Client: The target is a phosphatase from unclassified Gammaproteobacteria, with this sequence: MSENIRENFEDLGGKFITEFSVLIKNLECINTLIFDWDGVFNSGIKSLDEGNGFNESDAMGINMLRFALWLKNKRLPRAIIVTGEKNSLAENFAKREHFNSIYSGVKNKSLVINKIRLAYNIDKKNIACFFDDINDVGMVKECGVRFLMRKDSSPLFERFIIQKEYCDYVSANSGASQGLREVSELFIGMIGLFSDVVENRANNTDQYKKYFLEREKVDTELFQTLITS

The starting minibinder is: MKKLLEFLLELNRNADSDSDSESEVEIDVDIDLDIDEEELKLLTENQAAAVRMMQDNAKKKKPEKFILIVEKKGGITKYTVIMKFKN

Modelled complex:
């Protein structure tokens, strides 16, 4: 099963930077998910009138990943958005999906990740992050498993990240093309829970209902970061 | 003495240390930001700027609280303010 997973995602165009069996072991430690927004949930296009949206396929993938981790760990993973821009769509998504928190206006992502780690007593090995660009380099150094969303326009950044070993997997799909769905399926598959997740969700089982009720009790904390000098 | 003011003044007493450090204080909007102009004069220029930023944003954005993070690295002190809002 796991060998088929590696081949399926390599055939799709994904790249395993960390050796596959090591990545499986490292994923066993994850209890916290930290997401950038722009270029991860979307193309990163900014509009004067609208924030950047998200795709419902990505939202389903992330919810299934959170459910998989709940099944495995018997408790909700932490789900957090850390973004450089104030973004009402990102805030609404975090609230709708009952993420633990969203940090907006973040210019120094490593500072915020370190605050999160101290506040919840989390080791970096317990954090998976999902990122796409140069401003995320500080964040990825503070995380245990790092998923780079592919962006065709950034081949030198991808090479830099790979050469520095700042990521574990490079997605086949960009944030504009449901890369979060891709890496959610990969993660769930690598921890051996994909069939269980689908069956529980599709049949609205008592286990899924329990997970969902626990998720719905989370009140999303909203943070905005300012830098003085 | 207010918690925020005491925290900042303590940082000033340790300002000559060469060691890197990071510290933080949670600030209650209703209690800790009632700092007048005489009290502000006890602070460094950067500390006073951070307090004024919190006071101004307390009026404009009405956060539930502030978190002030102070990072000293390589002899440079940096102040970062995080606002927390009610959902």
């Amino acid at each position: 099963m796991s060998e088929n997973i590696r081949e399926n995602f390599e055939d799709l165009g994904g790249k395993f930077i960390t050796e596959f069996s090591v990545l499986i072991k490292n994923l066993e430690c994850i209890n916290t998910l930290i997401f950038d927004w722009d270029g991860v949930f979307n193309s990163g296009i900014k509009s004067l009138d609208e924030g950047n949206g998200f795709n419902e396929s990505d939202a389903m993938g992330i919810n299934m990943l959170r459910f998989a981790l709940w099944l495995k760990n018997k408790r909700l993973p932490r789900a957090i958005i850390v973004t450089g821009e104030k973004n009402s769509l990102a805030e609404n998504f975090a609230k709708r999906e009952h993420f633990n928190s969203i940090y907006s206006g973040v210019k120094n992502k490593s500072l915020v990740i370190n605050k999160i780690r101290l506040a919840y007593n989390i080791d970096k090995k317990n954090i998976a992050c999902f990122f796409d660009d140069i401003n995320d380099v500080g964040m990825v150094k503070e995380c245990g498993v790092r998923f780079l969303m592919r962006k065709d326009s950034s081949p030198l950044f991808e090479r830099f990240i790979i050469q520095k070993e700042y990521c574990d997997y490079v997605s086949a799909n960009s944030g504009a093309s449901q890369g979060l769905r891709e890496v959610s399926e990969l993660f769930i598959g690598m921890i051996g829970l994909f069939s269980d997740v689908v069956e529980n969700r599709a049949n609205n089982t008592d286990q899924y209902k329990k997970y969902f009720l626990e998720r719905e009790k989370v009140d999303t904390e909203l943070f905005q970061t300012l830098i003085t000098s | 003495m207010k918690k925020l003011l005491e925290f900042l003044l303590e940082l000033n007493r340790n300002a000559d240390s060469d060691s890197d450090s990071e510290s933080e204080v949670e600030i209650d909007v209703d209690i800790d930001l009632d700092i007048d102009e005489e009290e502000l004069k006890l602070l460094t220029e950067n500390q006073a700027a951070a307090v004024r930023m919190m006071q101004d944003n307390a009026k404009k954005k009405k956060p539930e609280k502030f978190i002030l993070i102070v990072e000293k690295k390589g002899g440079i002190t940096k102040y970062t303010v995080i606002m927390k809002f009610k959902n």

Consultant: The structures and binding effects are all computed, not measured, and may be mistaken.

Client: What happens with glutamine in place of the binder's Glu22?

Consultant: That mutation is predicted to be helpful. Glu22, on the first strand, only grazes the target's Leu111. Glutamine rests against Leu111 and Asn114 and hydrogen-bonds to the Leu111 backbone, probably because an amide can donate a hydrogen bond where a carboxylate cannot. This candidate becomes the template, the best design so far, on which further mutations are made.

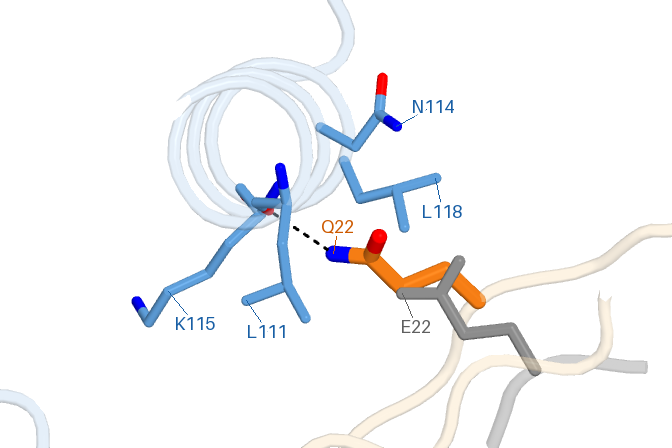
Glutamine in place of Glu22 near target Leu111, Asn114, Lys115 and Leu118, with the old side chain gray, the new one orange and target residues blue. Dashes in these pictures mark polar contacts in a single prediction; a bond that most other predictions lack is treated as absent in the text.

Client: How about lysine in place of Ile69, glutamine in place of Val81 and phenylalanine in place of Met83?

Consultant: Together they are predicted to be very harmful, and no reliable binding arrangement emerges. In the template, Ile69 lies against the target's Leu111 and Lys115, while Val81 and Met83, on the binder's third strand, pair with a target strand and cover its Leu226. Making two of these nonpolar positions polar may be the trouble, but no single mutation can be blamed.

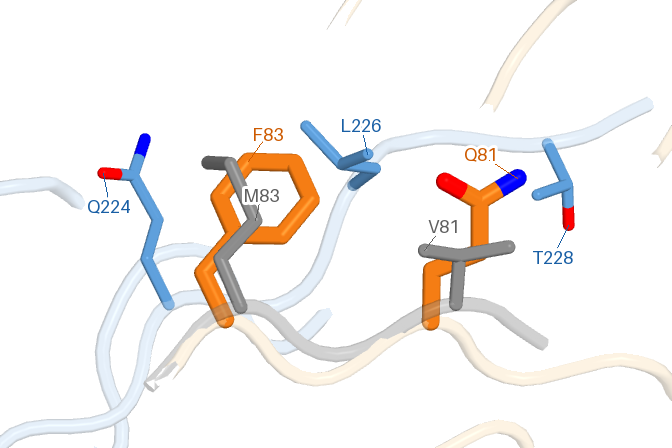
Glutamine in place of Val81 and phenylalanine in place of Met83, overlaid on the earlier pose beside target Gln224, Leu226 and Thr228.

Client: And phenylalanine in place of Val81, alone?

Consultant: It too is predicted to be very harmful. The ring keeps valine's backbone pairing and contact with the target's Leu226, and also reaches Thr228. However, the binder's Met53 comes off Leu226, and its Gln22 loses the hydrogen bond to Leu111. The ring may be too bulky to fit without shifting its neighbors.

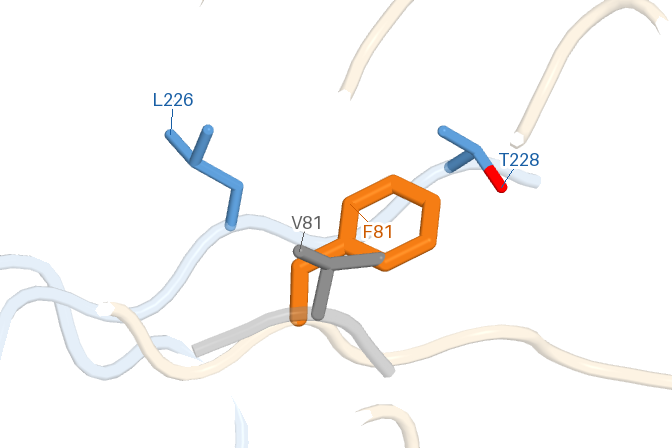
Phenylalanine in place of Val81, with target Leu226 and Thr228.

Client: What about glutamate in place of Asn46, tyrosine in place of Ile69 and threonine in place of Tyr79?

Consultant: The set is predicted to be helpful and becomes the template. Where isoleucine met Leu111 and Lys115, Tyr69 spreads across Asn114, Lys115 and Leu118 on that target helix, and the binder's Glu71 gains a hydrogen bond to Asn114. Position 46 has no lasting target contact either way, and position 79 only brushes the target. Tyrosine looks the likeliest contributor, though this candidate cannot separate the mutations.

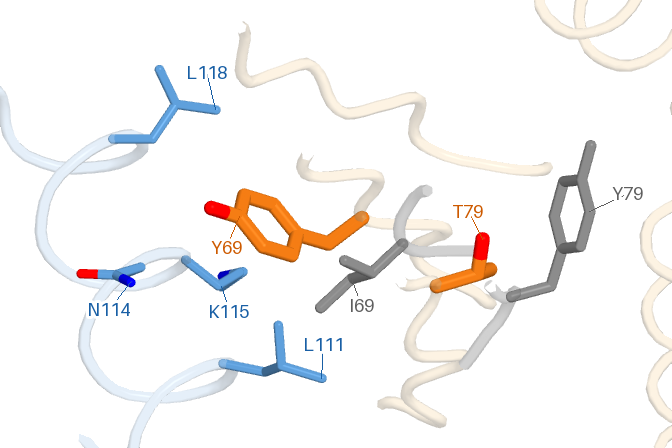
Tyrosine in place of Ile69 and threonine in place of Tyr79, with target Leu111, Asn114, Lys115 and Leu118.

Client: Suppose we put isoleucine in place of Ala50, valine in place of Met83 and tryptophan in place of Lys84?

Consultant: That is predicted to be severely harmful, leaving the complex without a dependable model. Ala50 hardly meets the target, but Met83 covers the target's Gln224 and Leu226, and Lys84 lies along Phe223 and forms a salt bridge with Glu221. Tryptophan cannot supply that charge and valine lacks methionine's reach, so either could contribute.

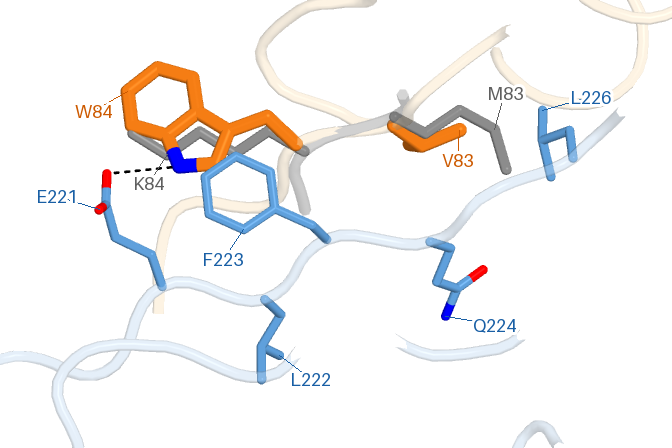
Valine in place of Met83 and tryptophan in place of Lys84, with target Glu221, Leu222, Phe223, Gln224 and Leu226.

Client: What does tryptophan in place of Lys61 do?

Consultant: It is predicted to be harmless, with no real gain, so the template stays. Lys61, on the binder's third helix, skims the target's Gln224 and Leu226, and tryptophan merely skims Gln224.

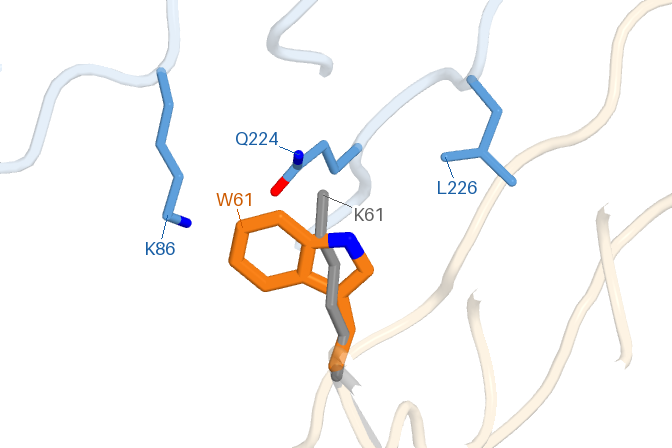
Tryptophan in place of Lys61, with target Lys86, Gln224 and Leu226.

Client: And phenylalanine in place of Lys61?

Consultant: Again the mutation is predicted to be neutral, and it is not kept. Lysine's faint contacts give way to no persistent contact at all, which suggests that this position is too peripheral for a ring to matter.

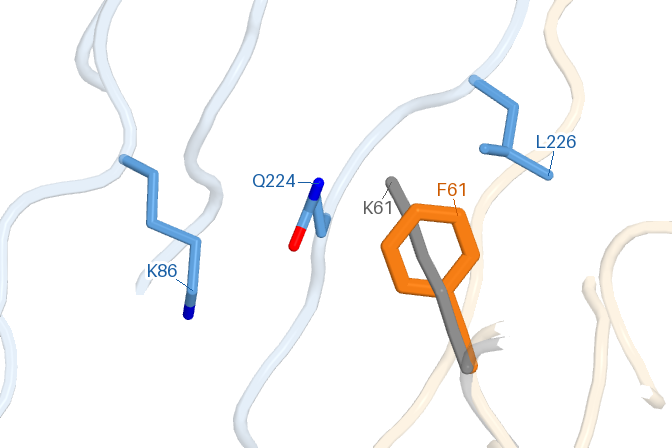
Phenylalanine in place of Lys61, with target Lys86, Gln224 and Leu226.

Client: How does valine in place of Thr79 fare?

Consultant: This swap is predicted to be harmless but no improvement, so threonine stays. Thr79 lightly touches the target's Ile227, whereas Val79 forms backbone hydrogen bonding with Ser229. That bonding needs no particular side chain, and the similar shapes of the two residues may explain the tie.

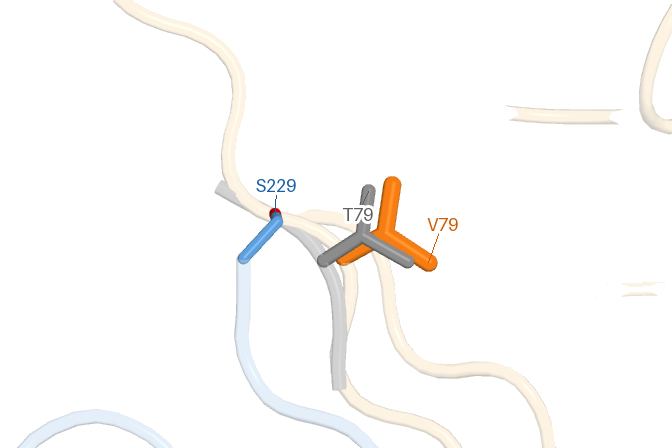
Valine in place of Thr79, with target Ser229.

Client: What about lysine in place of Tyr69?

Consultant: That one is predicted to be strongly harmful. Tyrosine sits firmly on the target's Asn114, Lys115 and Leu118, while lysine scarcely reaches that helix. The binder's Gln22 and Glu71 also lose their hydrogen bonds to Asn114. A flexible positive chain is probably a poor substitute for a broad ring, especially beside the target's own Lys115.

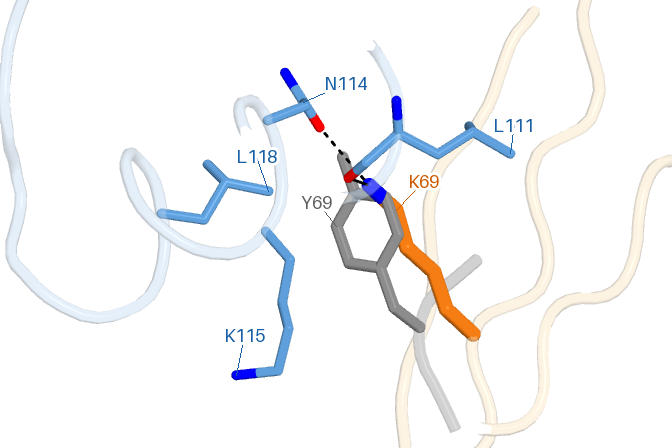
Lysine in place of Tyr69, with target Leu111, Asn114, Lys115 and Leu118.

Client: And leucine in place of Ile82?

Consultant: Leucine is predicted to be helpful, and this candidate is the new template. It keeps isoleucine's contacts with the target's Tyr103, Lys115 and Phe223 and adds Thr225. Nearby, the binder's Thr80 and Val81 gain hydrogen bonds to the backbone of Ile227. Branching farther from the backbone may fit this site better and let the strands settle together.

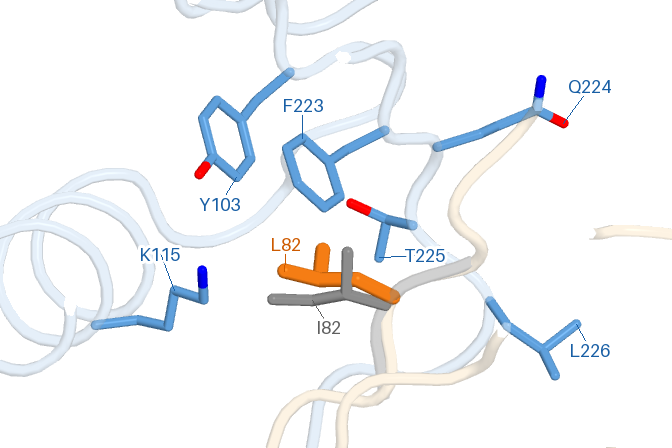
Leucine in place of Ile82, with target Tyr103, Lys115, Phe223, Gln224, Thr225 and Leu226.

Client: What comes of lysine in place of Met53, glycine in place of Glu71 and leucine in place of Thr79?

Consultant: The combination is predicted to be very harmful, with no trustworthy placement on the target. In the template, Met53 covers the target's Leu226 and Ile227, Glu71 touches Leu111 and hydrogen-bonds to Asn114, and Thr79 now pairs with Ser229. Lysine brings charge to a nonpolar patch, and glycine removes a side chain and tends to loosen strands. Both are plausible causes.

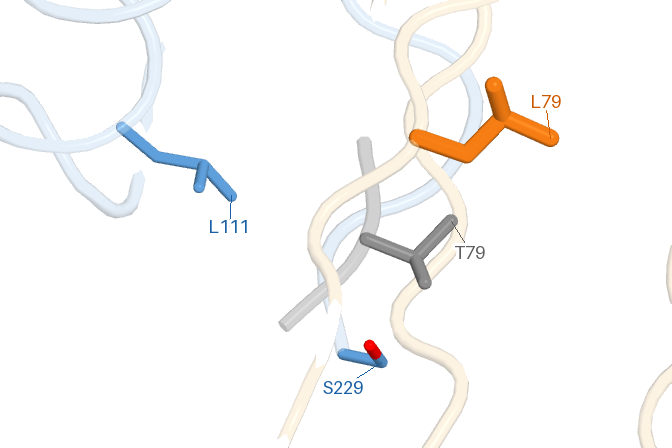
Leucine in place of Thr79, overlaid on the earlier pose beside target Leu111 and Ser229.

Client: How about tyrosine in place of Met54, asparagine in place of Lys78 and asparagine in place of Met83?

Consultant: These are predicted to be highly harmful as a group. Tyr54 gains contact with the target's Ile227, and position 78 still touches Leu111. Asn83 keeps the backbone pairing with Gln224 but loses methionine's side-chain contacts with Gln224 and Leu226, and the binder's Met53 leaves Leu226 too. Uncovering that leucine may be the cost, although the mutations are not separated.

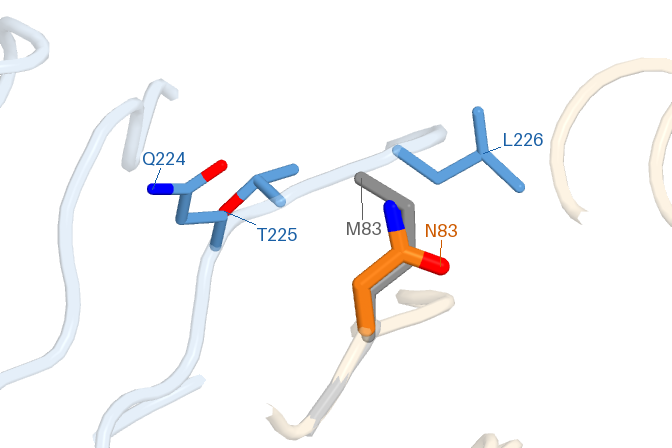
Asparagine in place of Met83, with target Gln224, Thr225 and Leu226.

Client: And glutamine in place of Met54, by itself?

Consultant: It is predicted to be very harmful. Met54 barely reaches the target's Leu226, and glutamine actually makes closer contact. Yet the binder's Met53 loses Leu226 and Ile227, and its Asn57 loses Leu226. Methionine may help position this helix, so even a residue with little direct contact can matter.

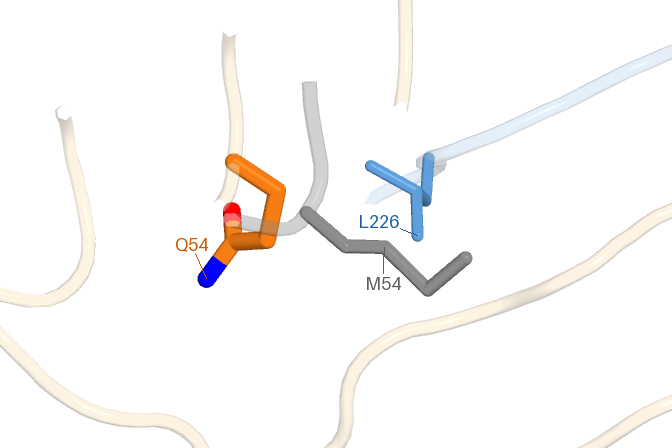
Glutamine in place of Met54 beside target Leu226, with the old binder overlaid on the new pose.

Client: What if we return to isoleucine in place of Tyr69?

Consultant: The reversal is predicted to be harmful. Isoleucine retains the target's Leu111 and Lys115 but gives up Asn114 and Leu118. The binder's Glu71 loses its hydrogen bond to Asn114, and its Lys73 loses a salt bridge to Glu142. This isolates tyrosine's contribution and suggests that the ring's breadth matters beyond simple hydrophobicity.

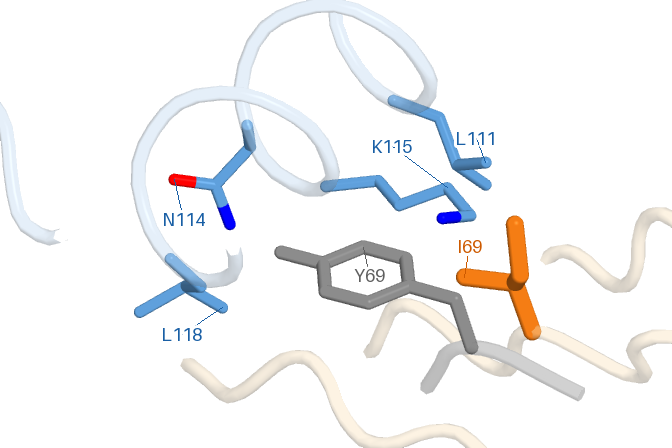
Isoleucine in place of Tyr69, with target Leu111, Asn114, Lys115 and Leu118.

Client: What about serine in place of Ala50, isoleucine in place of Val81 and leucine in place of Met83?

Consultant: Though conservative, the set is predicted to be harmful. Ser50 loses alanine's faint touch on the target's Ile227, and Leu83 keeps methionine's contacts. Ile81 holds Leu226 but loses both packing and backbone pairing with Ile227, while the binder's Thr79 loses a hydrogen bond to Ser229. The strand pairing may be fraying at that end, though which mutation causes it is unclear.

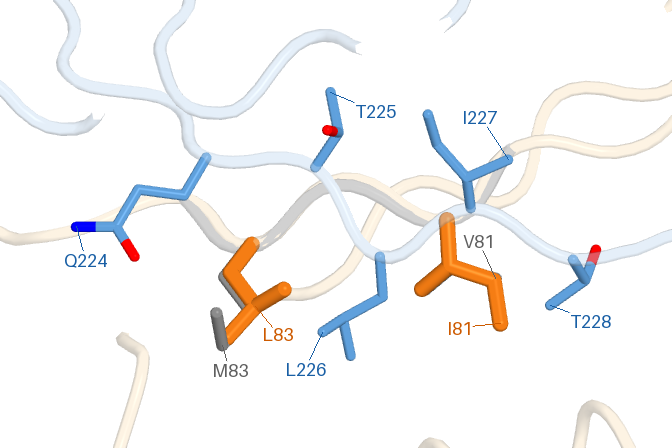
Isoleucine in place of Val81 and leucine in place of Met83, with target Gln224, Thr225, Leu226, Ile227 and Thr228.

Client: And leucine in place of Phe66?

Consultant: On this second-strand position, leucine is predicted to be harmful. Phe66 presses against the target's Leu226, which the smaller side chain only grazes, and the binder's Met53 loses that contact as well. The ring probably completes a nonpolar cluster around Leu226.

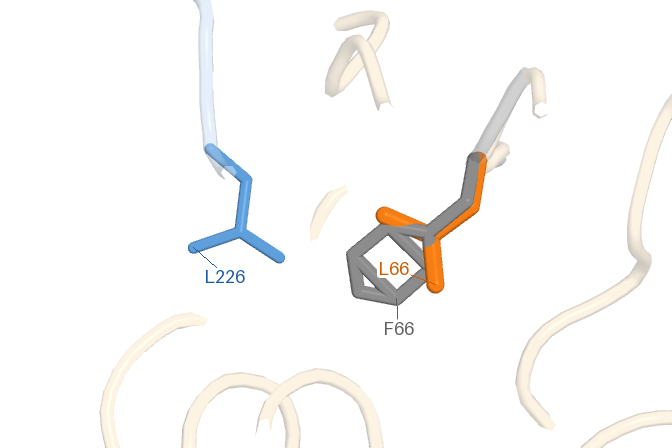
Leucine in place of Phe66, with target Leu226.

Client: How do glutamate in place of Ile31, isoleucine in place of Lys61 and phenylalanine in place of Met83 fare?

Consultant: They are jointly predicted to be harmful. Positions 31 and 61 have no stable target contact before or after, and Phe83 retains methionine's contacts with the target's Gln224 and Leu226. Elsewhere, the binder's Thr79 loses a hydrogen bond to Ser229 and its Asn87 leaves Lys95, but other contacts form. The contacts give no clear explanation.

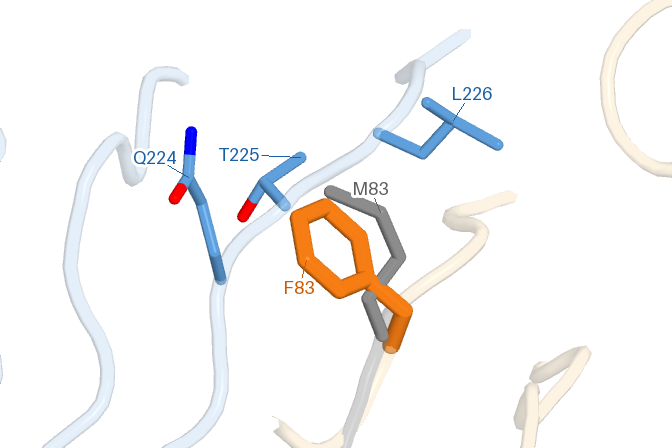
Phenylalanine in place of Met83, with target Gln224, Thr225 and Leu226.

Client: Which design is best overall?

Consultant: The template that gained Leu82, which also carries Gln22, Glu46, Tyr69 and Thr79. It is predicted to bind far better than the start, with a confidently modelled interface. Its sequence is: MKKLLEFLLELNRNADSDSDSQSEVEIDVDIDLDIDEEELKLLTEEQAAAVRMMQDNAKKKKPEKFILYVEKKGGITKTTVLMKFKN

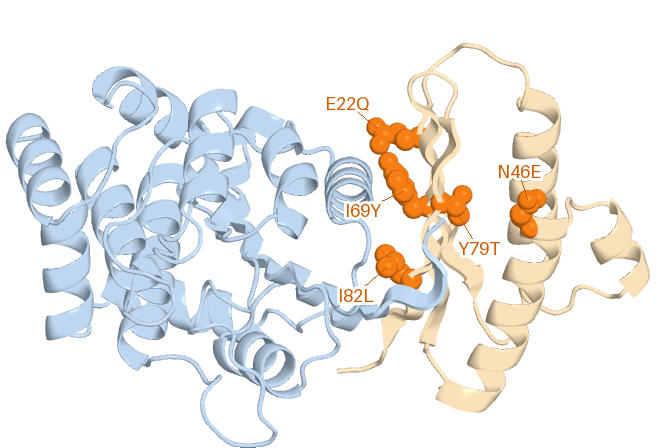
The final complex, with the target pale blue, the binder pale orange and side chains that differ from the start as orange spheres.

Client: So what does this target want from a binder?

Consultant: The predictions favor a strand, binder residues 79 to 85, that pairs with the target's backbone from Leu222 to Ser229. Around the target's Leu226 they favor a closely fitted nonpolar cluster of compact Val81, flexible Met53 and Met83, and aromatic Phe66, with Met54 retained nearby. Met83 is never mutated alone, so its case is less certain. Across the strand, Leu82 suits the site formed by the target's Tyr103, Lys115, Phe223 and Thr225, and Lys84 complements Glu221.

Against the target helix spanning Leu111 to Leu118, they favor broad Tyr69 and neutral Gln22, accompanied by Glu71 bonding to Asn114. Binder position 61 tolerates aromatic residues, and position 79 accepts threonine or valine. The mutations to avoid are lysine or isoleucine at 69, a bulky ring at 81, a smaller side chain at 66 and glutamine at 54, where a new local contact comes at the expense of its neighbors' hold on the target.